Side-chain substitutions in a minibinder against SarT

SarT is a helix-turn-helix transcriptional regulator from Staphylococcus aureus.

Target sequence: MNDLKSKSNIKLMKRVLTTYELRKYLKKYFCLTLDNYLVLAYLDVFKNDEGKYFMRDIISYIGIDQSRIVKSVKELSKKGYLNKCRDPHDSRNVIIVVSVKQHNYIKNLLSEININET

The site was a largely helical surface mixing aromatic and charged side chains, and the binder was a 74-residue minibinder with two helices.

Starting binder sequence: NLRDRLMMMMAPLRRRLEKLMREDSEEQERREQESPEEARRNARRAERERERRSREARAIEAMIQALRRAVAQL

Predicted starting complex, target first:
Amino acid sequence: MNDLKSKSNIKLMKRVLTTYELRKYLKKYFCLTLDNYLVLAYLDVFKNDEGKYFMRDIISYIGIDQSRIVKSVKELSKKGYLNKCRDPHDSRNVIIVVSVKQHNYIKNLLSEININET
Amino acid sequence: NLRDRLMMMMAPLRRRLEKLMREDSEEQERREQESPEEARRNARRAERERERRSREARAIEAMIQALRRAVAQL
């Protein structure tokens, strides 16, 4: 019975170690953090025709500290991956705006990350 | 190693593409501040600048793809 628990722990440990390896890989070759990657992946997975996303939806889906998502969005905006603005009728609503050109860059970048990671 | 060096060569090229995307965003914000008359006066220059950035972006993308192909053949 302990062998079954040990095999399950090894499997979970390997998943965690793979995540740490991804973090090192992202930093070394792409100058990205894991938080940056999660935001970019969200924008690709939930791509919409308007290219507009509510910050609150990104925070809710990813489920890590709001301050980490906000910091990551700021970093990505400075790098040119996205733009942000505030809803003029409710300044607490931050809207993420991604152009067609930015979406295409993000898509290709994530593809390169996946190919080289495997 | 060669794989690592080839992958590192792509990083500055990605930085340049990111800068071109920032420049597109900054231009768009400036153009949104223009009156309709100013936009018409500036339209040809704005088009030439976007075309210039687009050509540079395509050249950089081609260099990145060549490096990716080289990595894939290792």

The binder's first helix ran from target Y25, K28, Y29 and F30 toward K79, Y81, K101 and Y105, while its second helix met target E112. Nothing was tested in the laboratory, so all structures and effects on binding are computed predictions. Each variant was made from, and compared with, the best design so far, called the reference.

The first variant combined S25->A and E61->Q. Binder S25, in the first helix, had hydrogen bonded to target N83, and E61, in the second, had no steady partner. The variant was predicted to bind the target slightly better. A25 only grazed N83, Q61 brushed target Y105 and N108, and binder R68 gained a hydrogen bond to target S111. The serine's bond was apparently dispensable, though neither substitution could be credited alone. Both were carried forward.

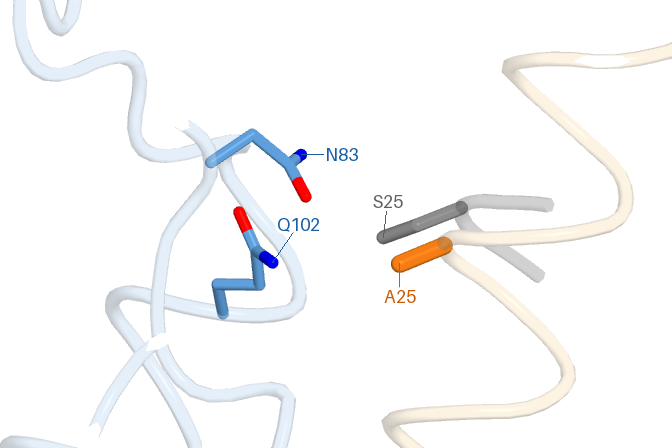
Binder S25->A with target N83 and Q102, the old side chain in gray, the new one in orange and the target's residues in blue. Throughout, dashed lines are the polar contacts of just the one model drawn; the text counts only contacts that most of the models share.

M7->W and L17->M both changed the first helix, where M7 had rested against target Y25, Y29 and N116, and L17 against Y105. Applied together, they yielded a far looser predicted binder. W7 kept Y29, reached target F30 and E112 and hydrogen bonded to N116, but left Y25, while M17 stayed on Y105. Binder D4 also lost its salt bridge to target K28. The bulky indole may have displaced this end of the helix, although L17->M could have contributed. Neither was kept.

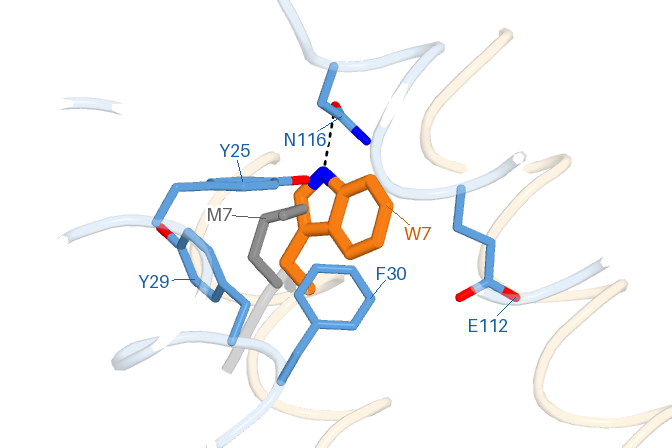
Binder M7->W with target Y25, Y29, F30, E112 and N116.

R22->K replaced a first-helix arginine that hydrogen bonded to the backbone of target K78, and A59->P changed a second-helix residue with no steady contact. With both applied, predicted binding was maintained. K22 only skimmed target K78, K79 and G80, while binder R3, D4 and M10 gained packing that may have compensated. Proline usually strains a helix, but no net cost appeared. The reference was unchanged.

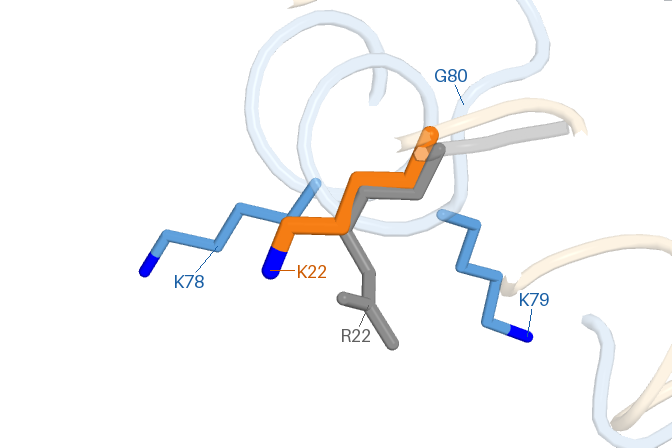
Binder R22->K with target K78, K79 and G80.

R15->K, R50->E and R68->K came together. R15, in the first helix, had grazed target C31. In the second, R50 had grazed target K101, and R68 had bonded to S111 and leaned on E112. One would expect this variant to bind more tightly than the reference. K68 kept both of the arginine's partners and added target I115, which binder V71 now also touched. E50 made only light contact with K101, but an acid plausibly suited that lysine better than another positive charge. K15 sat near the like charge of target K79, an unlikely source of gain. All three entered the reference, their separate shares unknown.

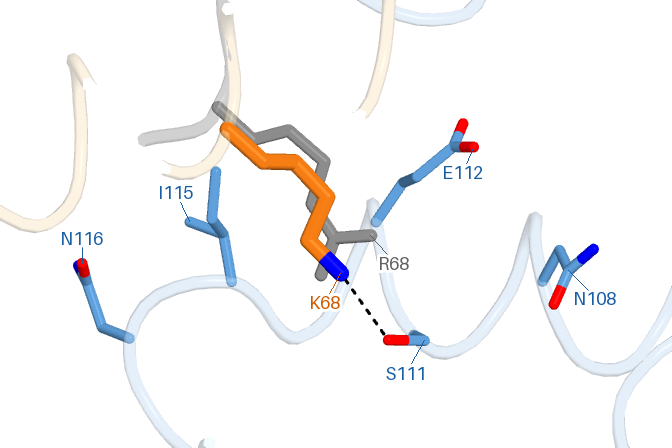
Binder R68->K with target N108, S111, E112, I115 and N116.

S54->D changed a second-helix serine that lightly touched target K101. Its computed effect on binding was slightly favorable. D54 formed a salt bridge with K101, while binder K68 came away from target E112. As the sole substitution, it accounted for the gain, probably through charge pairing. It was kept, and in this new reference binder D24, E50 and D54 all paired with K101.

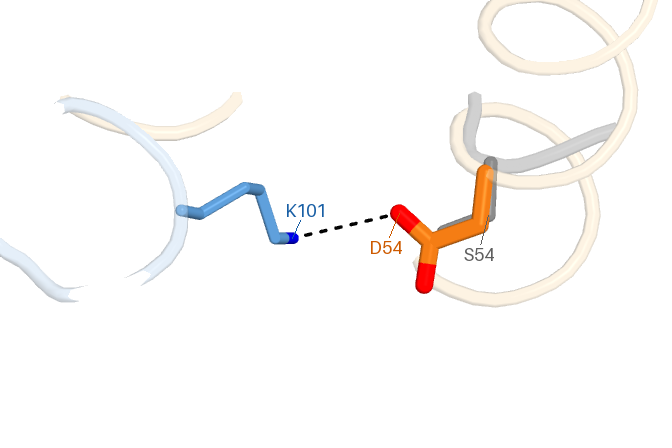
Binder S54->D with target K101.

S35->T altered a binder loop residue with no lasting target contact. The variant was predicted to bind about as well as the reference. T35 was likewise out of contact, so its extra methyl group presumably had nothing to meet. New hydrogen bonds from binder R3 and A72 to the target's tail brought no clear benefit, and the substitution was dropped.

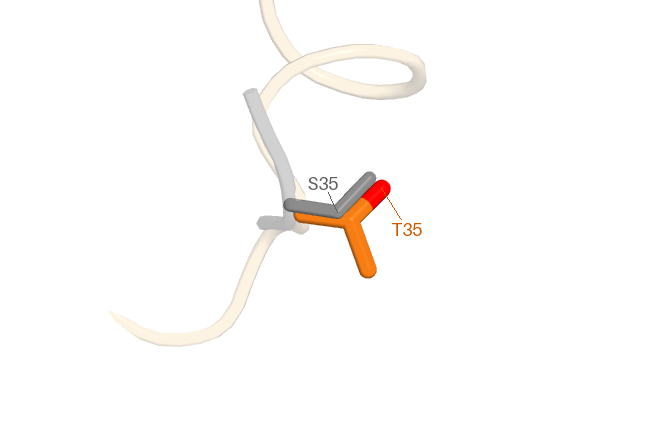
Binder S35->T, with no target residue close enough to be drawn.

N1->S at the binder's amino terminus was joined by E27->A and E29->D in the first helix. None of the old residues had steadily touched SarT. The three yielded a binder modelled as equivalent to the reference. The new residues also stayed clear of the target, which probably explained the tolerance, and none was retained.

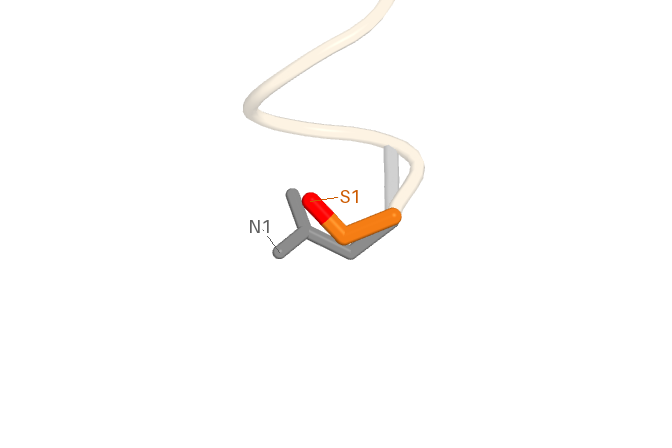
Binder N1->S, with no target residue near enough to show.

K15->R, E50->R and K68->R restored three starting residues, now alongside D54. K15 had brushed target C31, E50 had paired with K101, and K68 had engaged S111 and I115. With these applied, predicted binding was reduced. R15 and R50 had no steady partners, and R68 traded S111 and I115 for contacts with target E112 and a salt bridge to E117. Losing the K101 pairing, the I115 packing or both was a plausible cause, consistent with the earlier forward change. The reference stood.

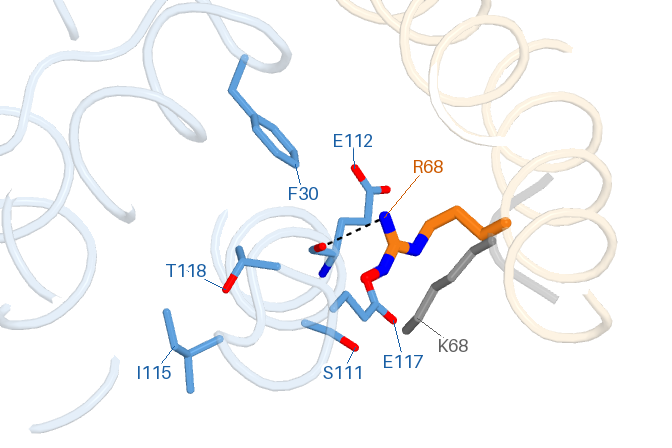
Binder K68->R with target F30, S111, E112, I115, E117 and T118.

Another variant carried R22->K, I64->M and A70->Q. In the reference, R22 lay against target K78 and K79. On the second helix, I64 lay against target E112 and A70 had no steady contact. One would expect this variant to bind more weakly. K22 shifted to target G80 and M64 scarcely reached E112. Binder L17 lost target Y105, and binder K68 exchanged its S111 bond for a salt bridge to E112. Looser packing along both helices may have outweighed that new pair, and the variant was set aside.

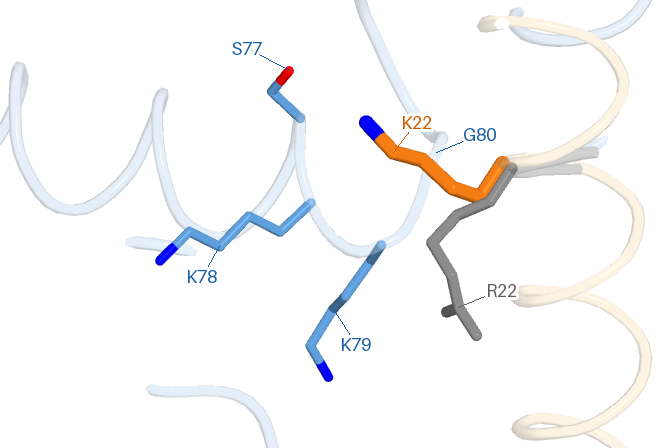
Binder R22->K with target S77, K78, K79 and G80.

R22->K and I64->M were then tried with A70 intact, again replacing the residues that met target K78, K79 and E112. Their predicted effect was slightly detrimental. Both new side chains made only glancing contact, suggesting a less snug fit, and neither was kept. The milder loss implied that A70->Q had added to the previous one, although Q70 had no steady contact to explain this.

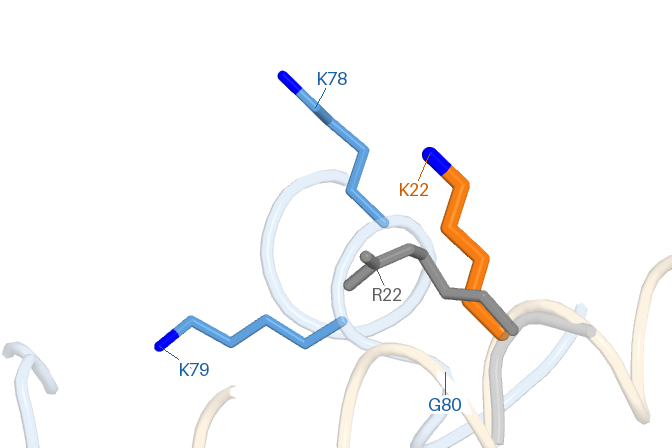
Binder R22->K beside target K78, K79 and G80.

A11->L enlarged a first-helix residue that just reached target Y29. The variant was predicted to bind about as well as the reference. L11 settled against target F30 and C31, and the contacts did not explain why this added nonpolar packing brought no gain. Alanine stayed.

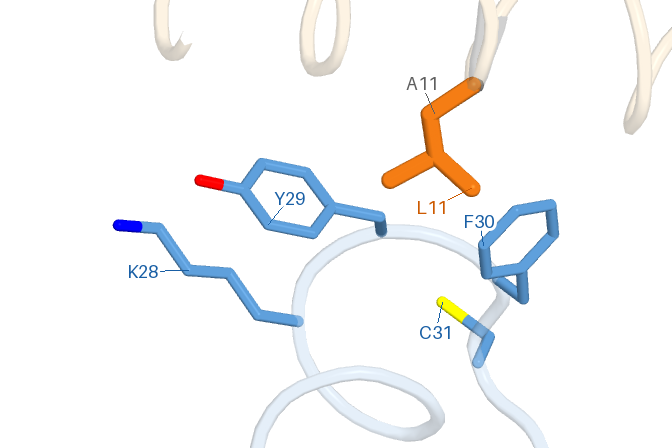
Binder A11->L with target K28, Y29, F30 and C31.

Q65->F replaced a second-helix glutamine in marginal contact with target E112. It yielded a binder computed to be equivalent to the reference. The ring found no steady partner, suggesting that the position lay outside the working interface, and it was not adopted.

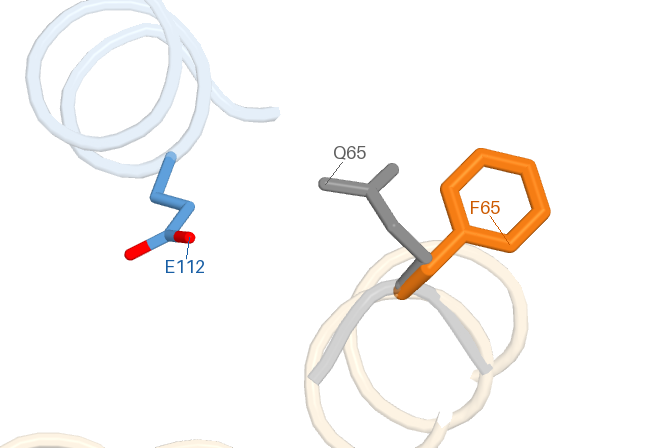
Binder Q65->F with target E112.

D4->Q and K68->N removed a charge from each helix. D4 had formed a salt bridge with target K28 and both bonded to and packed against Y29, while K68 had held S111 and I115. With both applied, binding was predicted to be maintained. Q4 only brushed K28 and Y29, and N68 hydrogen bonded to target N116, which binder R3 and M7 also engaged. These contacts may have offset the losses. The reference was retained.

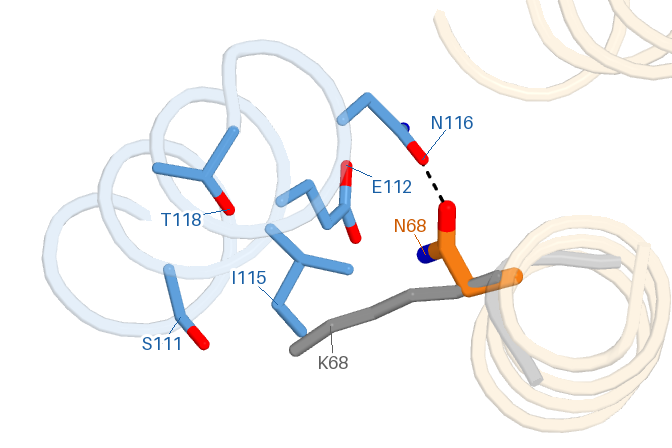
Binder K68->N with target S111, E112, I115, N116 and T118.

M7->V shortened the first-helix methionine that lay among target Y25, Y29 and F30. Its predicted effect on binding was strongly detrimental. V7 touched only Y29, binder D4 lost its salt bridge to target K28, and binder R14 left target L109. A short, branched side chain probably could not span the aromatic patch as flexible methionine did. The substitution was discarded.

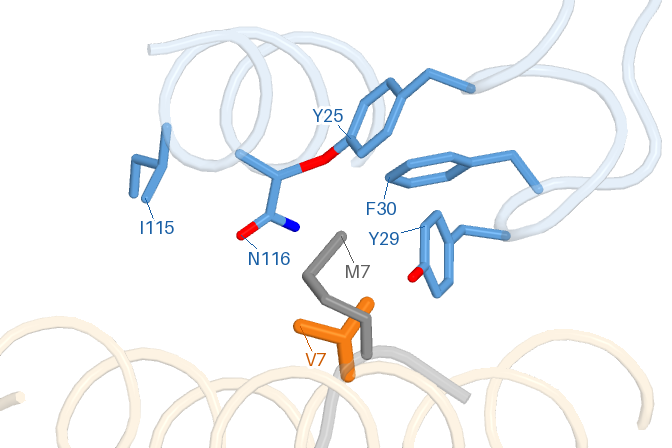
Binder M7->V with target Y25, Y29, F30, I115 and N116.

The best design overall was the reference established by S54->D, which also carried R15->K, S25->A, R50->E, E61->Q and R68->K. It was predicted to bind far better than the starting design, and its interface was modelled with confidence.

Final binder sequence: NLRDRLMMMMAPLRKRLEKLMREDAEEQERREQESPEEARRNARRAEREEERRDREARAIQAMIQALKRAVAQL

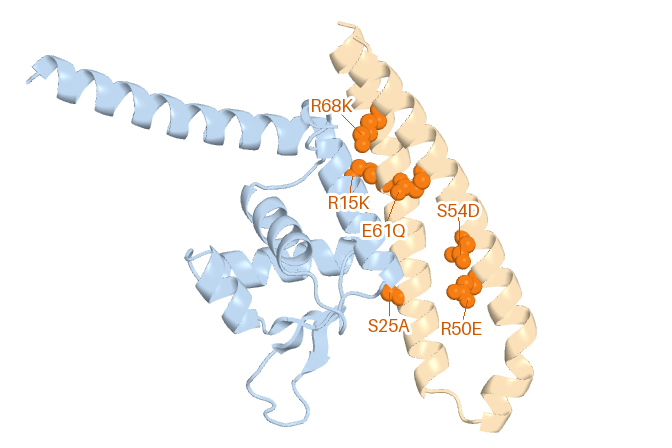
The whole final complex, with the target pale blue, the binder pale orange and the side chains that differ from the start as orange spheres.

The predictions favored a long, flexible, nonpolar side chain at binder position 7, against target Y25, Y29 and F30, and acids around target K101, with D54 the only one tested alone. They also favored keeping R22 beside target K78 and K79, I64 on E112, and K68 on S111 and I115, although that evidence came from combined substitutions, some of them neutral. Binder M8, L17, M21 and V71 supplied further nonpolar packing, and D4, R14 and E18 paired with target K28, E112 and K79 respectively, but none was varied alone.

The clearest things to avoid were valine, and probably tryptophan, at position 7, followed by the joint return to arginine at positions 15, 50 and 68. Larger nonpolar residues at positions 11 and 65 offered no predicted advantage.